Mutating a nanobody against a DUF4372 domain-containing protein

The target is a DUF4372 domain-containing protein from the PVC group: MTRTKIEVQPALVRRISGLDDLARILFPDNRDHRRVFIAIWVELKYADGQFVQSFSHLPTSHGFSERVLEIVRAKLKRMGVLKRVSHFSPCHGHTGGWTFSERLAGCLVTLATAVRTARVPSGRKTDEQKDRDSILYV

The starting nanobody, numbered sequentially like the target, is: QVQLQESGGGLVQPGGSLRLSCAASGSTESPYMMGWYRQVPGKERELVATIYSNGFPFFADSARGRFTISRGNAKNTVYLQMNNLKPEDTAVYYCWSLKSRYTAEHTWGQGTQVTVSS

All structures and binding effects here are computed estimates, untested by experiment.

What does Y52N/L98E do to binding? Predicted binding falls sharply. In the parent sequence, binder Y52 in CDR2 lies against target V42 and H62 and hydrogen-bonds to E43, while binder L98 in CDR3 meets target H57. The variant has no reliable pose, perhaps because asparagine is too short or glutamate too polar.

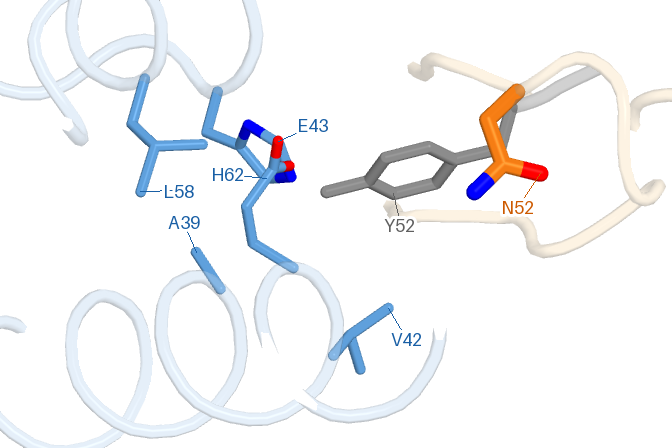
Y52N is overlaid on the parent's pose near target V42, E43 and H62, with the old side chain gray, the new orange and the target blue. These views use one predicted model apiece and draw its polar contacts as dashes; a bond that most other predictions lack is treated as absent in the text.

Is F58H/R101Y worth synthesizing for tighter binding? No, it is expected to bind far worse, and cannot be placed with confidence. Binder F58 loses the nonpolar ring that rests against target R35 and H62, and binder R101 loses the charge that pairs with target E43. Either could be responsible.

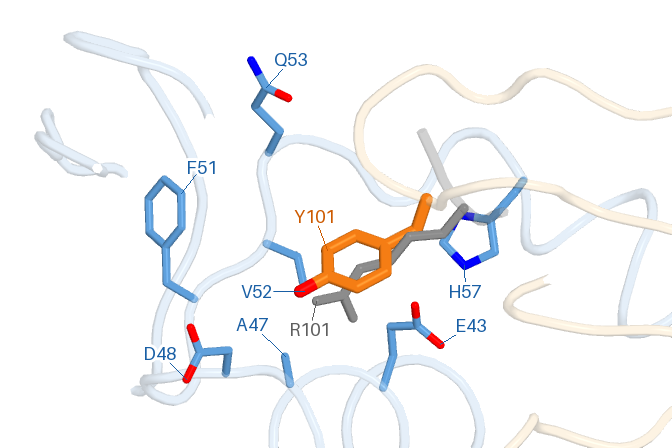
R101Y is shown near target E43, A47 and H57.

Should S53D/N54H keep, gain or lose binding? It is predicted to gain, and becomes the parent sequence. Binder N54 only grazes target Y46, whereas histidine settles its ring against it, a plausible source of the gain, though untested alone. Binder position 53 makes no lasting contact either way. Nearby, binder T50 gains a hydrogen bond to the target's S61 backbone, and binder F56 reaches target I38.

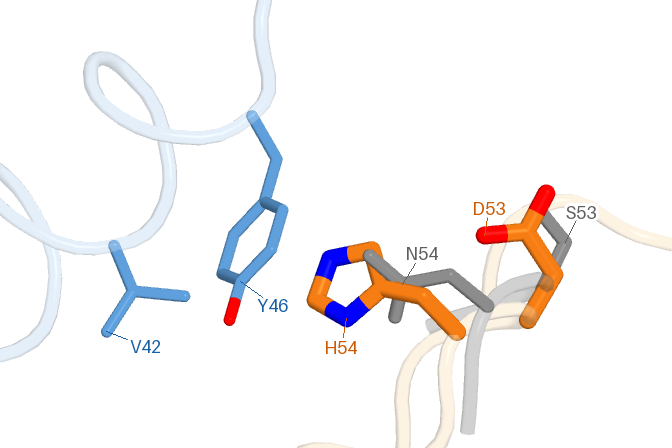
S53D/N54H is shown with target V42 and Y46.

Does Y32K/T50N affect binding? It seems to: modeled binding weakens. Binder N50 preserves the bond to the target's S61 backbone, but in CDR1, K32 loses tyrosine's hydrogen bond to target E43. Binder R101 also shifts from target A47 to H57. Opposite charge alone apparently does not secure a contact with E43.

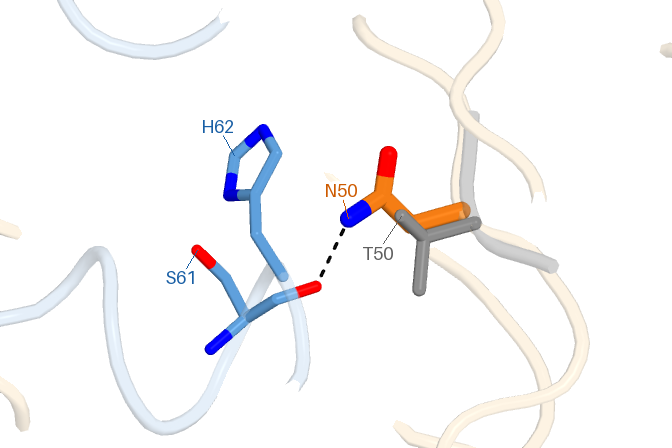
T50N is shown beside target S61 and H62.

How does Y52S/W96L change binding? Predicted binding is much weaker, with no dependable pose. Binder Y52 spans target V42, E43 and H62, and binder W96 covers target T60 and S61. Smaller side chains probably leave gaps along these helices.

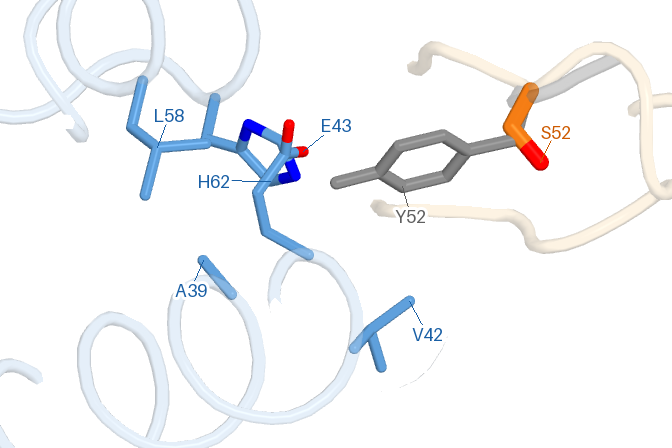
Y52S is overlaid on the parent's pose near target V42, E43 and H62.

Would T50I/F58M be worth making? No, its computed binding is far poorer and its placement uncertain. Isoleucine removes the hydroxyl from binder T50, which bonds to the target's S61 backbone. Methionine at binder 58 stays nonpolar but lacks the flat face that phenylalanine offers target R35 and H62.

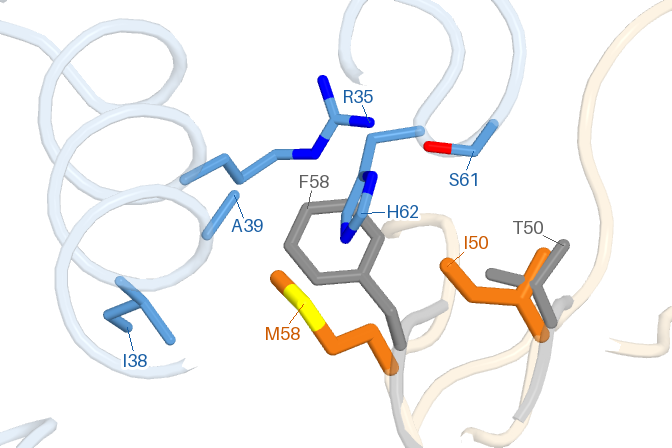
T50I/F58M is shown with target R35, I38, S61 and H62.

Is T50H/R101N expected to gain or lose binding? It is expected to lose heavily, and no convincing complex emerges. Histidine may crowd binder position 50, next to target S61. Short, neutral asparagine cannot reproduce binder R101's salt bridge to target E43, and may miss that residue's backbone too.

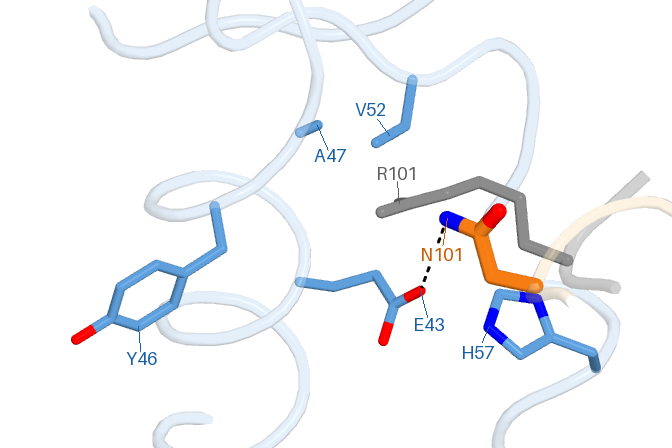
R101N is shown near target E43, A47 and H57.

Does M33V/H54G matter for binding? It appears to: predicted binding drops steeply, leaving the pose unresolved. Valine shortens binder M33, which reaches target S61 and H62, and glycine removes the binder ring lying against target Y46. Lost surface contact at either site could explain this.

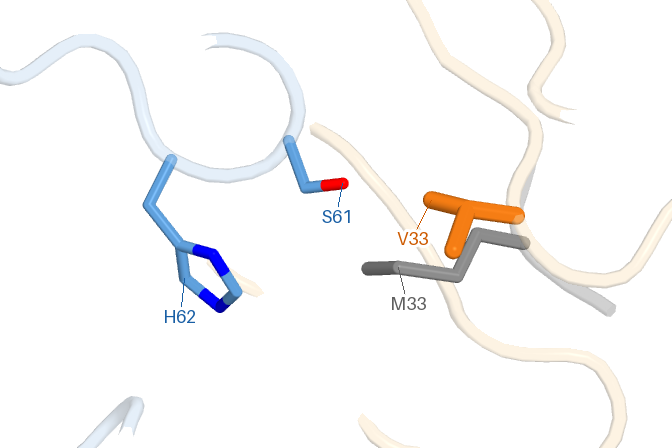
M33V is shown beside target S61 and H62.

What is the consequence of P31L/P57E? Predicted binding improves, and both mutations join the parent sequence. Neither binder position steadily contacts the target before or after. Binder F58 gains contact with target I38, while binder T50 loses its bond to target S61. Removing prolines may let CDR1 and CDR2 settle differently, but the contacts give no clear explanation.

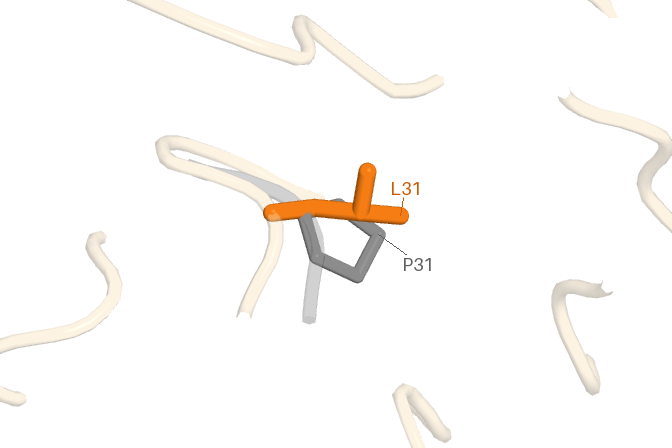
P31L is shown with no target residue close enough to draw.

Is Y52K/R101K a good candidate for synthesis? No, it is predicted to bind much worse and finds no credible pose. Lysine at binder 52 could in principle pair with target E43, but offers no ring to V42 and H62. At binder 101, beside target A47, it keeps the charge but gives up arginine's broad, flat tip.

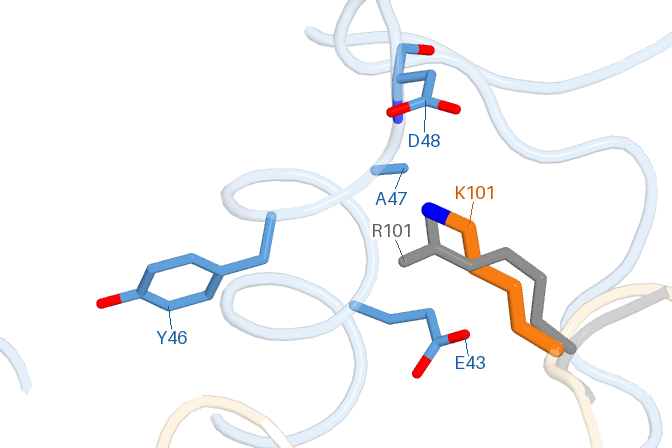
R101K is overlaid on the parent's pose near target E43, Y46 and A47.

Will F58L/F59W hold on to the parent's binding? A large loss is predicted, with no trustworthy pose. Binder F58 now touches target R35, I38 and H62, a patch leucine may fill poorly. Tryptophan adds bulk at binder 59, which only brushes target R35.

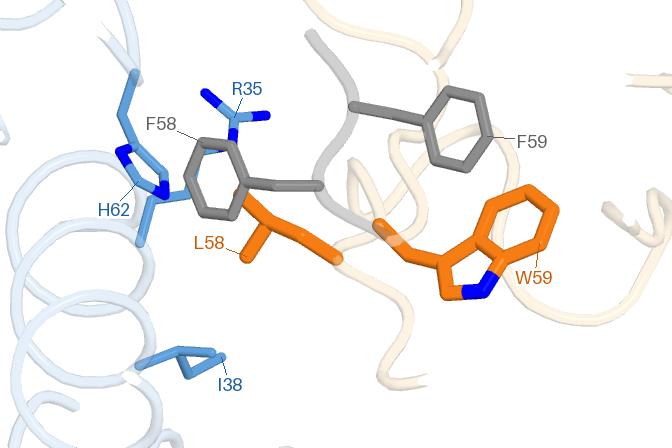
F58L/F59W is shown with target R35, I38 and H62.

Does Y32I/Y52F alter binding? It seems to: modeled binding weakens greatly, and the arrangement becomes uncertain. Both binder tyrosines hydrogen-bond to target E43, and neither replacement can. A ring remains at binder 52, so that alone appears insufficient.

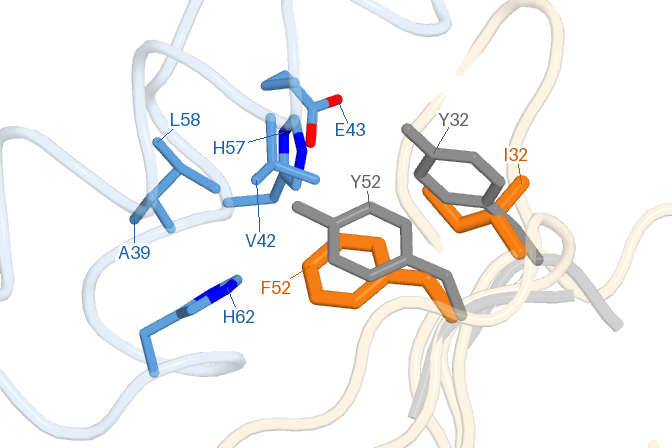
Y32I/Y52F is overlaid on the parent's pose near target V42, E43 and H62.

What effect does E29F/Y102N have? Predicted binding is enhanced, and this variant becomes the parent sequence. Binder position 29 has no stable target contact in either form, and binder 102 gives up a faint touch on target D48. Any benefit seems indirect: binder T50 regains its bond to the target's S61 backbone, and binder R101 its bond to the target's E43 backbone.

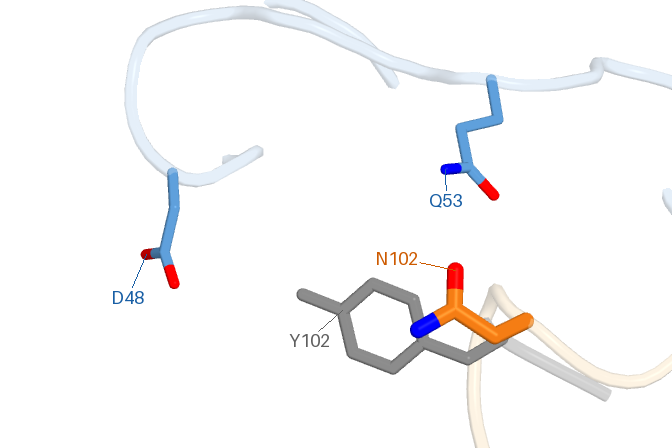
Y102N is shown near target D48 and Q53.

Is H54L/F56I worth making for a tighter binder? No, expected binding is far weaker. Binder L54 still meets target Y46, but binder 56 trades target I38 for Y46 while keeping V42. Binder F58 also loses target I38, and binder M33 loses target H62. These aliphatic replacements seem to seat the binder less well than the rings.

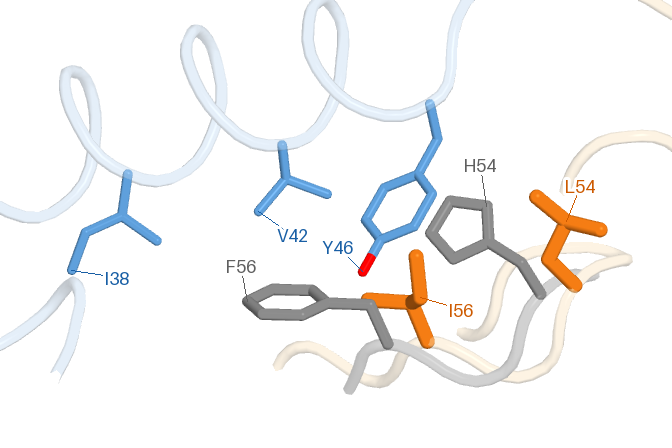
H54L/F56I is shown with target I38, V42 and Y46.

Should H54M/F59E raise, lower or preserve binding? It is predicted to lower it greatly. Binder M54 still touches target Y46, and binder E59 keeps a backbone hydrogen bond to target R35. Farther off, binder F58 loses target I38 and binder H106 loses target T60. The fit may shift, though the contacts only partly explain so large a drop.

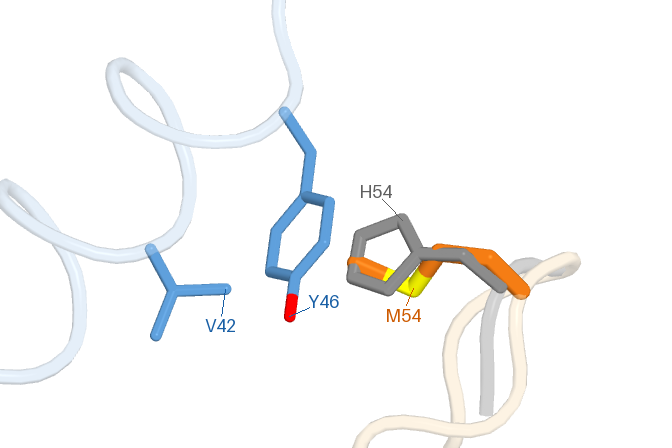
H54M is shown beside target V42 and Y46.

Does Y32N/R101A make a difference? It seems to: computed binding weakens. Both binder positions let go of target E43, and A101 touches target H57 instead of A47. Binder Y52 also loses a hydrogen bond to target H62. A pose survives, suggesting that Y32 and R101 help without being indispensable.

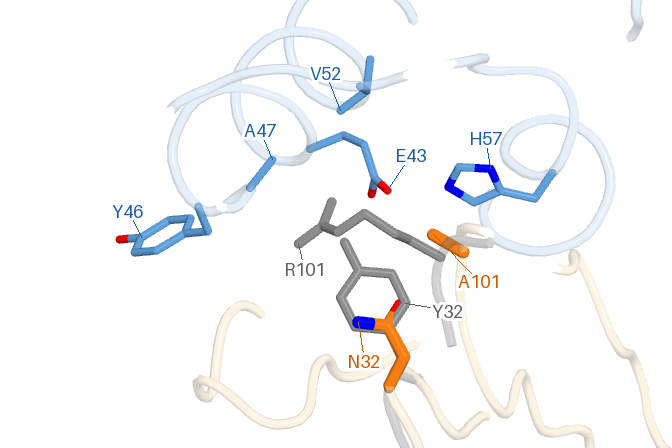
Y32N/R101A is shown with target E43, A47 and H57.

How does Y32F/Y52F affect binding? Predicted binding is greatly reduced, and no pose is well supported. Only the hydroxyls are removed, and with them binder Y32's hydrogen bond to target E43 and binder Y52's bonds to target E43 and H62. Since other mutations at 32 retain a pose when Y52 is intact, the Y52 hydroxyl probably matters more, though it is never removed alone.

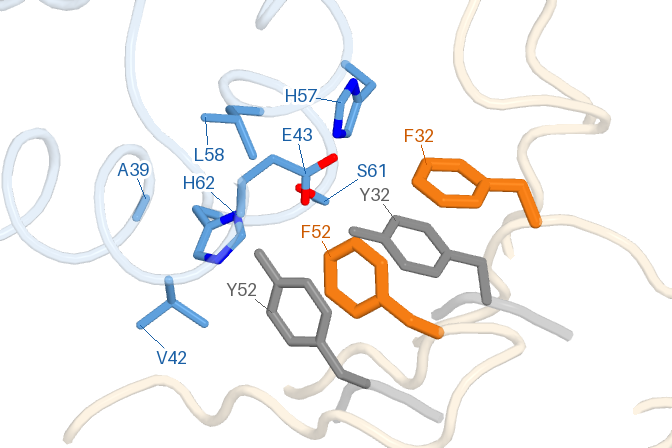
Y32F/Y52F is shown with target V42, E43 and H62.

Which design comes out best? It carries E29F/P31L/S53D/N54H/P57E/Y102N, has a confidently modeled interface and is predicted to bind far better than the start: QVQLQESGGGLVQPGGSLRLSCAASGSTFSLYMMGWYRQVPGKERELVATIYDHGFEFFADSARGRFTISRGNAKNTVYLQMNNLKPEDTAVYYCWSLKSRNTAEHTWGQGTQVTVSS

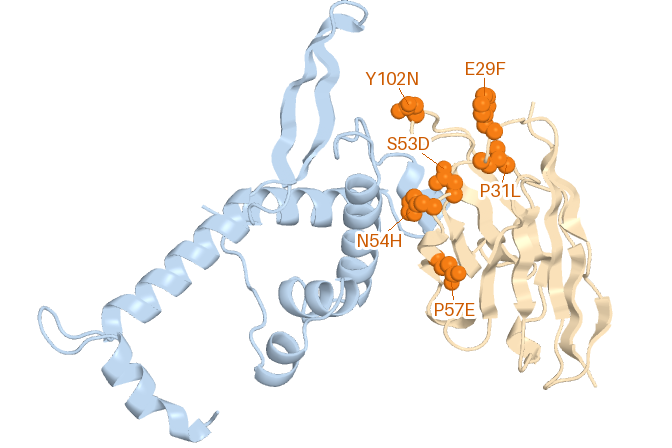
The final complex shows the target in pale blue and the binder in pale orange, with mutated side chains as orange spheres.

What does this target want from a binder? The predictions favor hydrogen-bond donors around target E43, supplied by binder Y32, Y52 and R101, with arginine adding a salt bridge. They also favor rings along the target's helices: binder Y52 against V42 and H62, H54 against Y46, F56 against I38 and V42, and F58 against R35, I38 and H62.

Around target H57 and T60 to G63, the favored design uses binder M33, L47, W96, L98, H106 and W108 for close contact, while binder Y37 and a small polar residue at 50 bond to the target's backbone. Acidic binder D61 pairs with target R31 and R35.

Because mutations come in pairs, individual preferences remain inferences. Still, the predictions argue against shrinking the interface rings, removing the tyrosine hydroxyls or trading tyrosine for lysine near target E43. The predicted gains come from mutations at the rim or away from the target that leave these central residues intact.